# Design review of a minibinder against Pla l 1

The binder covered a surface of strands and loops on Pla l 1, the major pollen allergen of Plantago lanceolata. That surface offered exposed backbone for hydrogen bonding, several lysines, a few acidic groups and small hydrophobic patches.

Target sequence: TQTSHPAKFHVEGEVYCNVCHSRNLINELSERMAGAQVQLDCKDDSKKVIYSIGGETDQDGVYRLPVVGYHEDCEIKLVKSSRPDCSEIPKLAKGTIQTSKVDLSKNTTITEKTRHVKPLSFRAKTDAPGC

Starting design, an 85-residue minibinder: HKLPDVLVNIQEEEDEDEVFYVVSIFRRKGKRYRFSNEILDFPDKKKGTFNPIFAGKGLTLEELLNKKDLKGVDLDKIVEIIKNQ

All structures and binding outcomes here were predicted by a model, and none was measured in an assay.

In the binder's first strand, Gln11 hydrogen-bonded to the backbone of target Thr99 and Lys101, and Glu13 formed a salt bridge with target Lys118. From its second and third strands, Phe26 and Tyr33 rested against target His116, while Arg34 and Phe35 engaged target Glu14. Each trial mutated the baseline, meaning the best design up to that point.

1. Phe20→Tyr, Ser36→Asp and Glu38→Gln were tried together. Phe20 had rested on target Leu92, Ser36 had no lasting contact, and Glu38 had met target Leu25 and hydrogen-bonded to the backbone of target Ile26. With these on the binder, predicted binding was flat against the baseline, which stayed. Tyr20 and Gln38 only grazed the target, and Asp36 remained free. New interactions elsewhere, including a salt bridge from binder Arg32 to target Asp60, may have offset the losses.

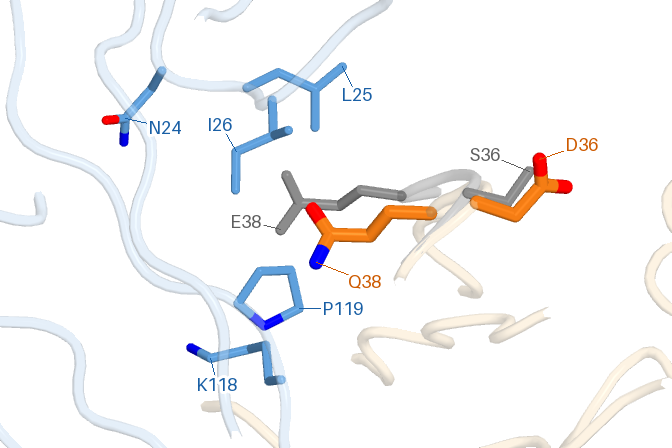
Glu38→Gln and Ser36→Asp with target Leu25, Ile26, Lys118 and Pro119, showing old side chains in gray, new ones in orange and target residues in blue. These views use one predicted model apiece and draw its polar contacts as dashes; only those that persist from model to model count as bonds in the text.

2. Phe20→Tyr, at the contact with target Leu92, was paired with Asn66→Lys, at a first-helix position with no steady target partner. This binder was predicted to bind much like the baseline and was not kept. Tyr20 hydrogen-bonded to target Gln98 instead of packing against Leu92, plausibly an even exchange, and Lys66 found no partner.

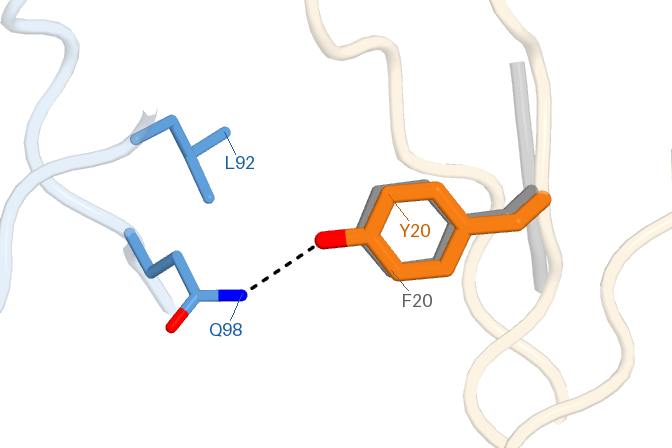
Phe20→Tyr with target Leu92 and Gln98.

3. Glu13→Gln, Glu38→Leu and Gly56→Glu changed three contacting residues. Glu13 had engaged target Gln98 and Lys118, Glu38 had met target Leu25 and Ile26, and Gly56 had shared a backbone hydrogen bond with target His116. The set likely disfavored complex formation strongly and was dropped. The binder could not be placed with confidence. Losing the salt bridge or crowding the glycine's close backbone approach could have been responsible, but neither was tested alone.

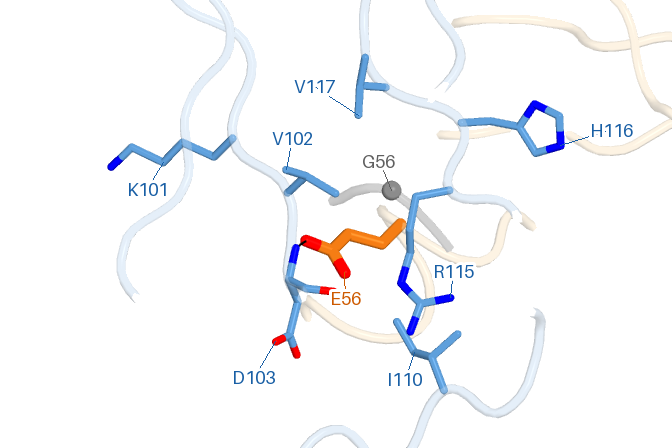
Gly56→Glu with target residues including Asp103, Ile110 and His116.

4. Ser24→Thr came with Ser36→Asp and Lys46→Glu. Ser24 had brushed target Lys118 and Pro119, while the other two had no regular contact. Predicted binding was flat, leaving the baseline in place. Thr24 packed against both target residues, presumably helped by its extra methyl group, but binder Asp17 lost its salt bridge to target Lys94, perhaps cancelling any benefit.

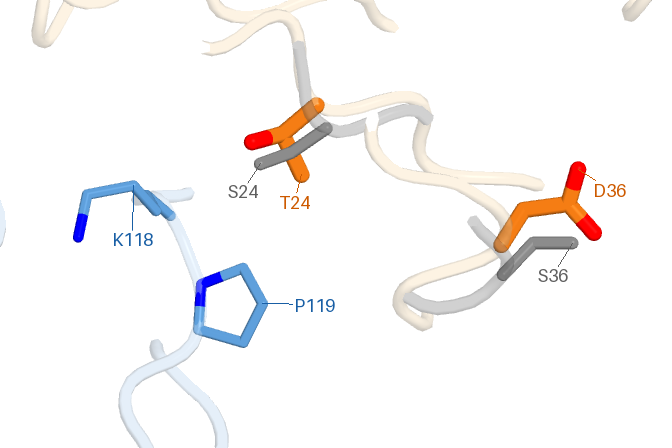
Ser24→Thr and Ser36→Asp with target Lys118 and Pro119.

5. The mutations were Gln11→Tyr, Glu16→Asp and Ala55→Glu. Gln11 had bonded to the backbone of target Thr99 and Lys101, Glu16 had leaned on target Lys94, and Ala55 had skimmed target Val102, Asp103 and Ile110. This binder was predicted to bind far more loosely and was set aside. No reliable pose emerged. A bulky tyrosine probably could not reproduce the glutamine amide's hydrogen bonds, although the other mutations may have contributed.

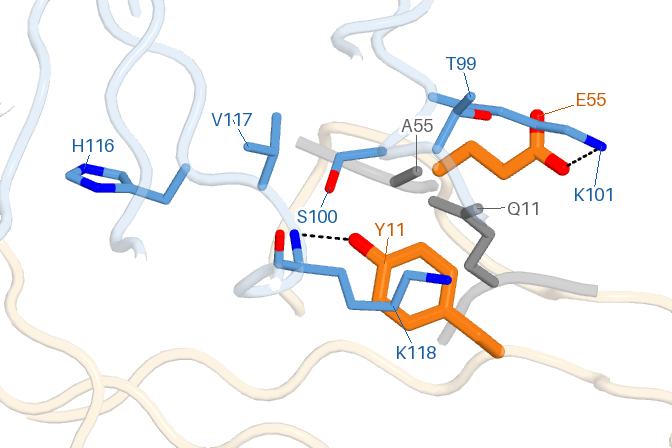
Gln11→Tyr and Ala55→Glu with target residues including Thr99, Lys101, His116 and Lys118.

6. Asp41→Ile, in the third strand, joined Glu63→Asp and Asn66→Lys in the first helix. None of the old residues had held a target contact. Together the mutations likely favored complex formation slightly, and this design became the baseline. The new residues made no lasting contacts either, but the pose shifted: binder Asp15 and Glu16 settled against target Ala93, and Asp15 released target Thr96. The contacts did not clearly explain the gain.

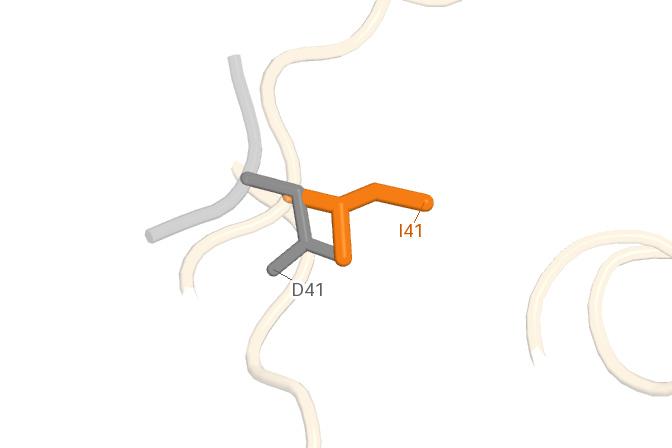
Asp41→Ile, with no target residue near enough to draw.

7. Glu16→Lys and Ser24→Thr altered a loop residue lying against target Ala93 and a strand residue grazing target Lys118 and Pro119. Predicted binding was slightly up against the baseline, and both were carried forward. Lys16 packed against target Lys94, while Thr24 still made only light contact. Binder Phe26 reached target Val117, as it had with Thr24 in trial 4. Because two lysines offer no charge attraction, small packing adjustments seemed the likelier explanation.

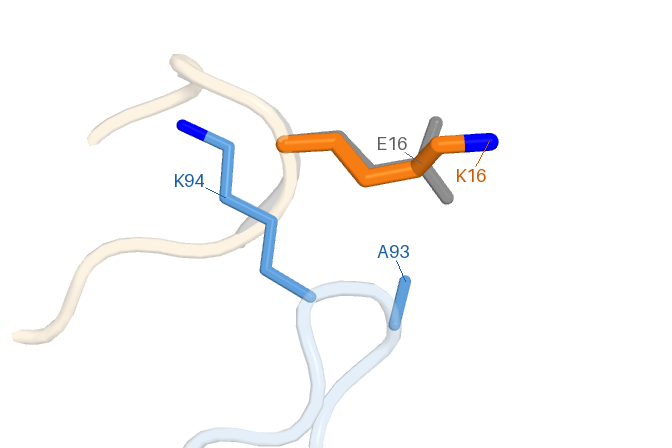
Glu16→Lys with target Ala93 and Lys94.

8. Val19→Lys, Ser36→Asp and Asn84→Lys put charges at three positions without steady target contacts. The resulting binder was predicted to bind more loosely and was discarded. None of the new residues engaged the target, yet binder Lys16 and Asp17 lost hold of target Lys94, and binder Phe35 left target Ile26. Valine suits strands better than lysine does, so replacing it may have unsettled the second strand and the adjoining loop.

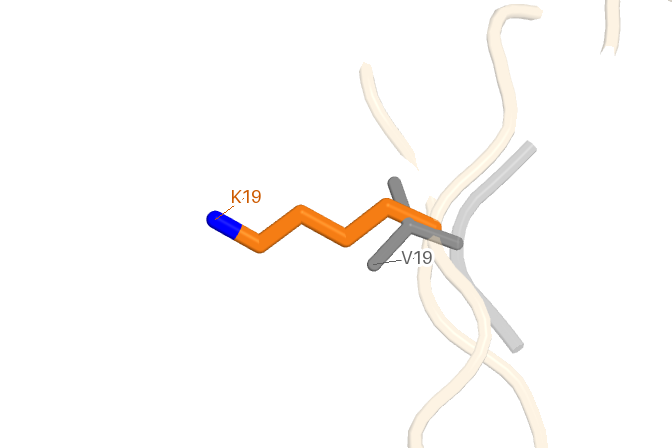
Val19→Lys, with no target residue within drawing range.

9. Glu38→Gln was combined with Lys68→Asp. By then Glu38 only skirted target Leu25, Ile26 and Lys118, and Lys68 had no target partner. The pair likely left complex formation unaffected, and the baseline stood. Gln38 packed against target Pro119 and binder Lys57 formed a salt bridge with target Glu28, but some contacts with target Ala93, Lys94 and Glu14 disappeared, suggesting a balanced trade.

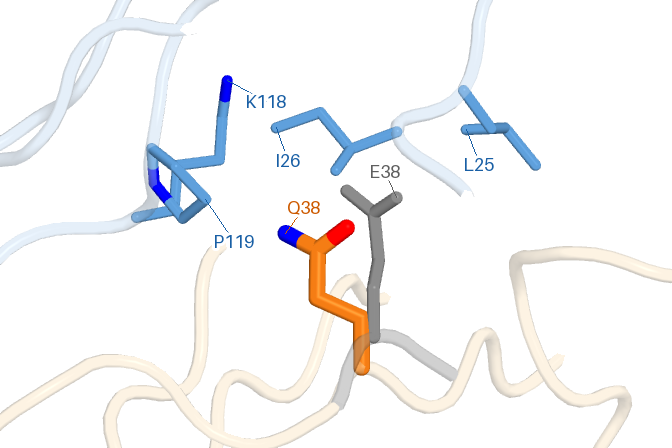
Glu38→Gln with target Leu25, Ile26, Lys118 and Pro119.

10. Val19→Lys, Thr24→Ser and Gly58→Phe came next. Val19 had no stable contact, Thr24 had lightly touched target Lys118 and Pro119, and Gly58 had just reached target Glu28. Predicted binding was far down against the baseline, which was retained. Phe58 lay against target His116 in a shifted pose, while binder Leu7 lost that histidine and binder Phe26 lost target Val117. The new ring may have displaced existing packing. Lys19 was also suspect, since the bridge from binder Asp17 to target Lys94 vanished in both trials containing it.

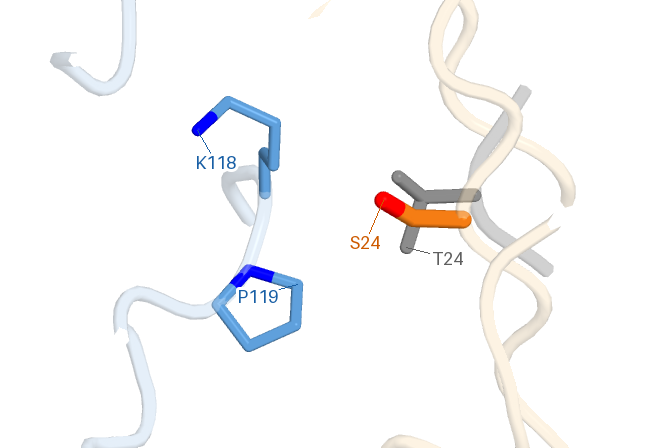
Thr24→Ser with target Lys118 and Pro119.

11. Phe20→Tyr and Ser36→Asp were tried on a baseline in which neither old residue kept a target contact. This binder was expected to bind about as well as the baseline and was not adopted. Tyr20 brushed target Leu92 and Gln98, and binder Asn9 and Glu13 gained hydrogen bonds to the target's His116 backbone and Gln98, respectively. These apparently added little, or were offset when binder Lys16 left target Lys94.

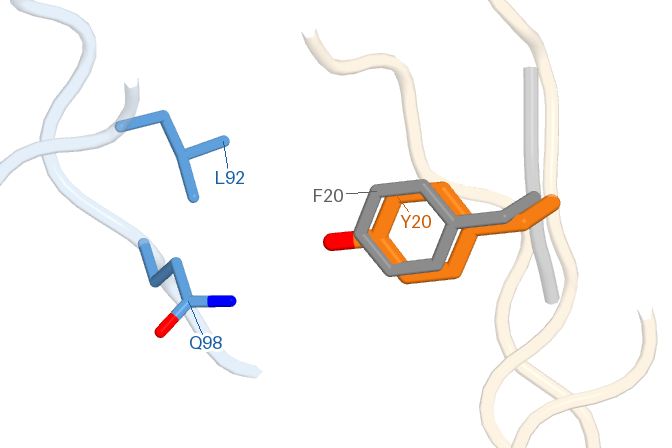
Phe20→Tyr beside target Leu92 and Gln98.

12. His1→Asn, Phe20→Tyr and Gly58→His replaced two residues without regular contacts and the glycine grazing target Glu28. The combination likely favored complex formation slightly and became the baseline. Tyr20 again skimmed target Leu92 and Gln98, and binder Asn9 bonded to the backbone of target His116. Neither Asn1 nor His58 engaged the target, so position 58 did not compete for His116 as phenylalanine may have. Similar contacts had brought no gain in trial 11, leaving this one unexplained.

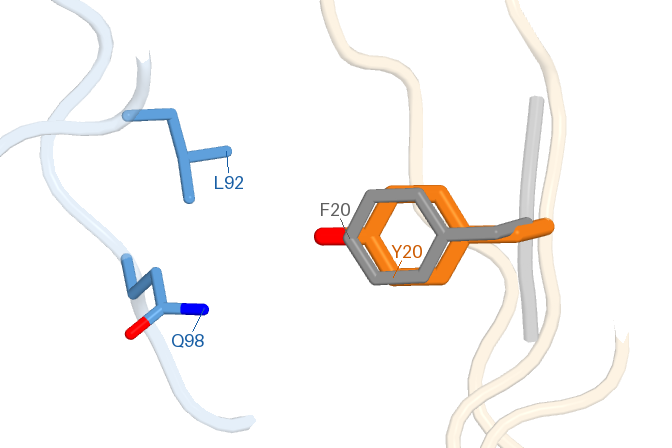
Phe20→Tyr shown near target Leu92 and Gln98.

13. Tyr20→Ile, Arg32→Asp and Tyr33→His were made together. Tyr20 had grazed target Leu92 and Gln98, binder Arg32 had formed a salt bridge with target Glu12, and Tyr33 had rested on target His116. Predicted binding fell far below the baseline, and the set was rejected. Ile20 had no lasting contact, while His33 still met target His116. Asp32 paired with target Arg64 but faced the like charge of target Glu12, and binder Arg34 abandoned target Glu14 for target Glu12 and Asp60. This rearranged charge network was a plausible cause, though no mutation was isolated.

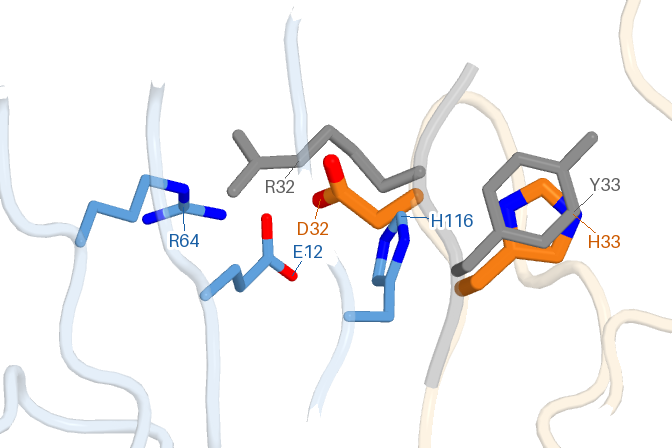
Tyr33→His and Arg32→Asp with target Glu12, Arg64 and His116.

14. Asn9→Val, Asp15→Ile and Thr24→Phe made three polar positions hydrophobic. Asn9 had bonded to the backbone of target His116, Asp15 had met target Leu92 and the Ala93 backbone, and Thr24 had brushed target Lys118 and Pro119. This binder was predicted to bind much more loosely and was not kept. It took a different pose, with Ile15 on target Asn24 and Leu25, Phe24 on target His116 and Val117, and Val9 unengaged. Lost hydrogen bonds and added bulk probably undermined the earlier arrangement.

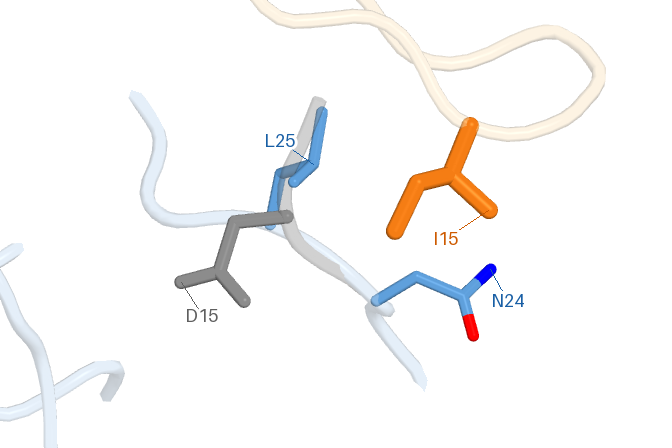
Asp15→Ile with target Asn24 and Leu25, the old binder overlaid on the new pose.

15. Glu38→Gln accompanied the helix mutations Leu65→Lys and Asn84→Lys. None of these positions had a steady target contact in the baseline. The set likely favored complex formation and was carried forward. Gln38 only grazed target Lys118 and Pro119, and neither new lysine found a partner. A change in overall charge or a more polar helix surface might have helped, but the contacts did not account for the result.

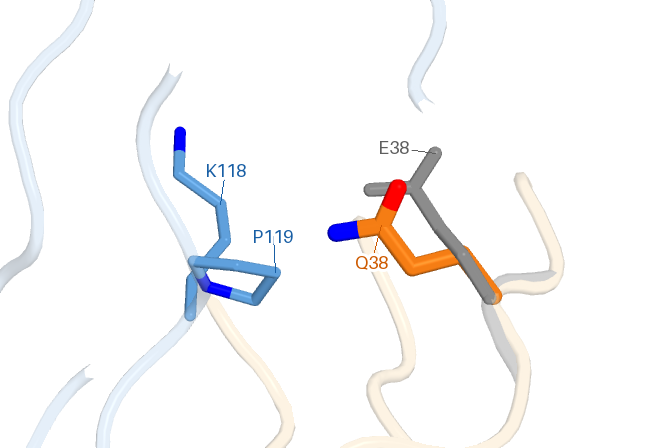
Glu38→Gln with target Lys118 and Pro119.

The design from trial 15 was the best overall, with a confidently modelled interface and far better predicted binding than the start. It carried His1→Asn, Glu16→Lys, Phe20→Tyr, Ser24→Thr, Glu38→Gln, Asp41→Ile, Gly58→His, Glu63→Asp, Leu65→Lys, Asn66→Lys and Asn84→Lys.

Final sequence: NKLPDVLVNIQEEEDKDEVYYVVTIFRRKGKRYRFSNQILIFPDKKKGTFNPIFAGKHLTLEDLKKKKDLKGVDLDKIVEIIKKQ

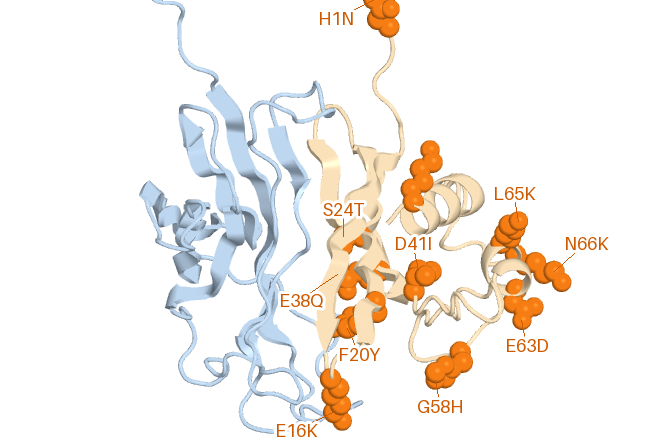
The final complex, with the target in pale blue, the binder in pale orange and side chains that differ from the start as orange spheres.

The predictions favored a binder with amides at Asn9 and Gln11 to bond to the target backbone, and acids at Glu13 and Asp17 to meet target Lys118 and Lys94. Hydrophobic and aromatic side chains at binder Leu7, Phe26 and Tyr33 surrounded target His116, while the compact Val22 and Thr24 lay against target Lys118. Binder Arg34 paired with target Glu14, and binder Phe35 covered target Tyr16, Ile26 and Pro119. Several of these positions were never mutated, so their roles rested on modelled contacts alone.

The predictions disfavored combinations that replaced the first strand's polar contacts, reversed the charge of binder Arg32, or placed lysine at binder position 19, glutamate at 56, or phenylalanine at 24 or 58. Each warning came from grouped mutations. Predicted gains came with changes at the rim of the interface or away from it, with the central contacts left intact.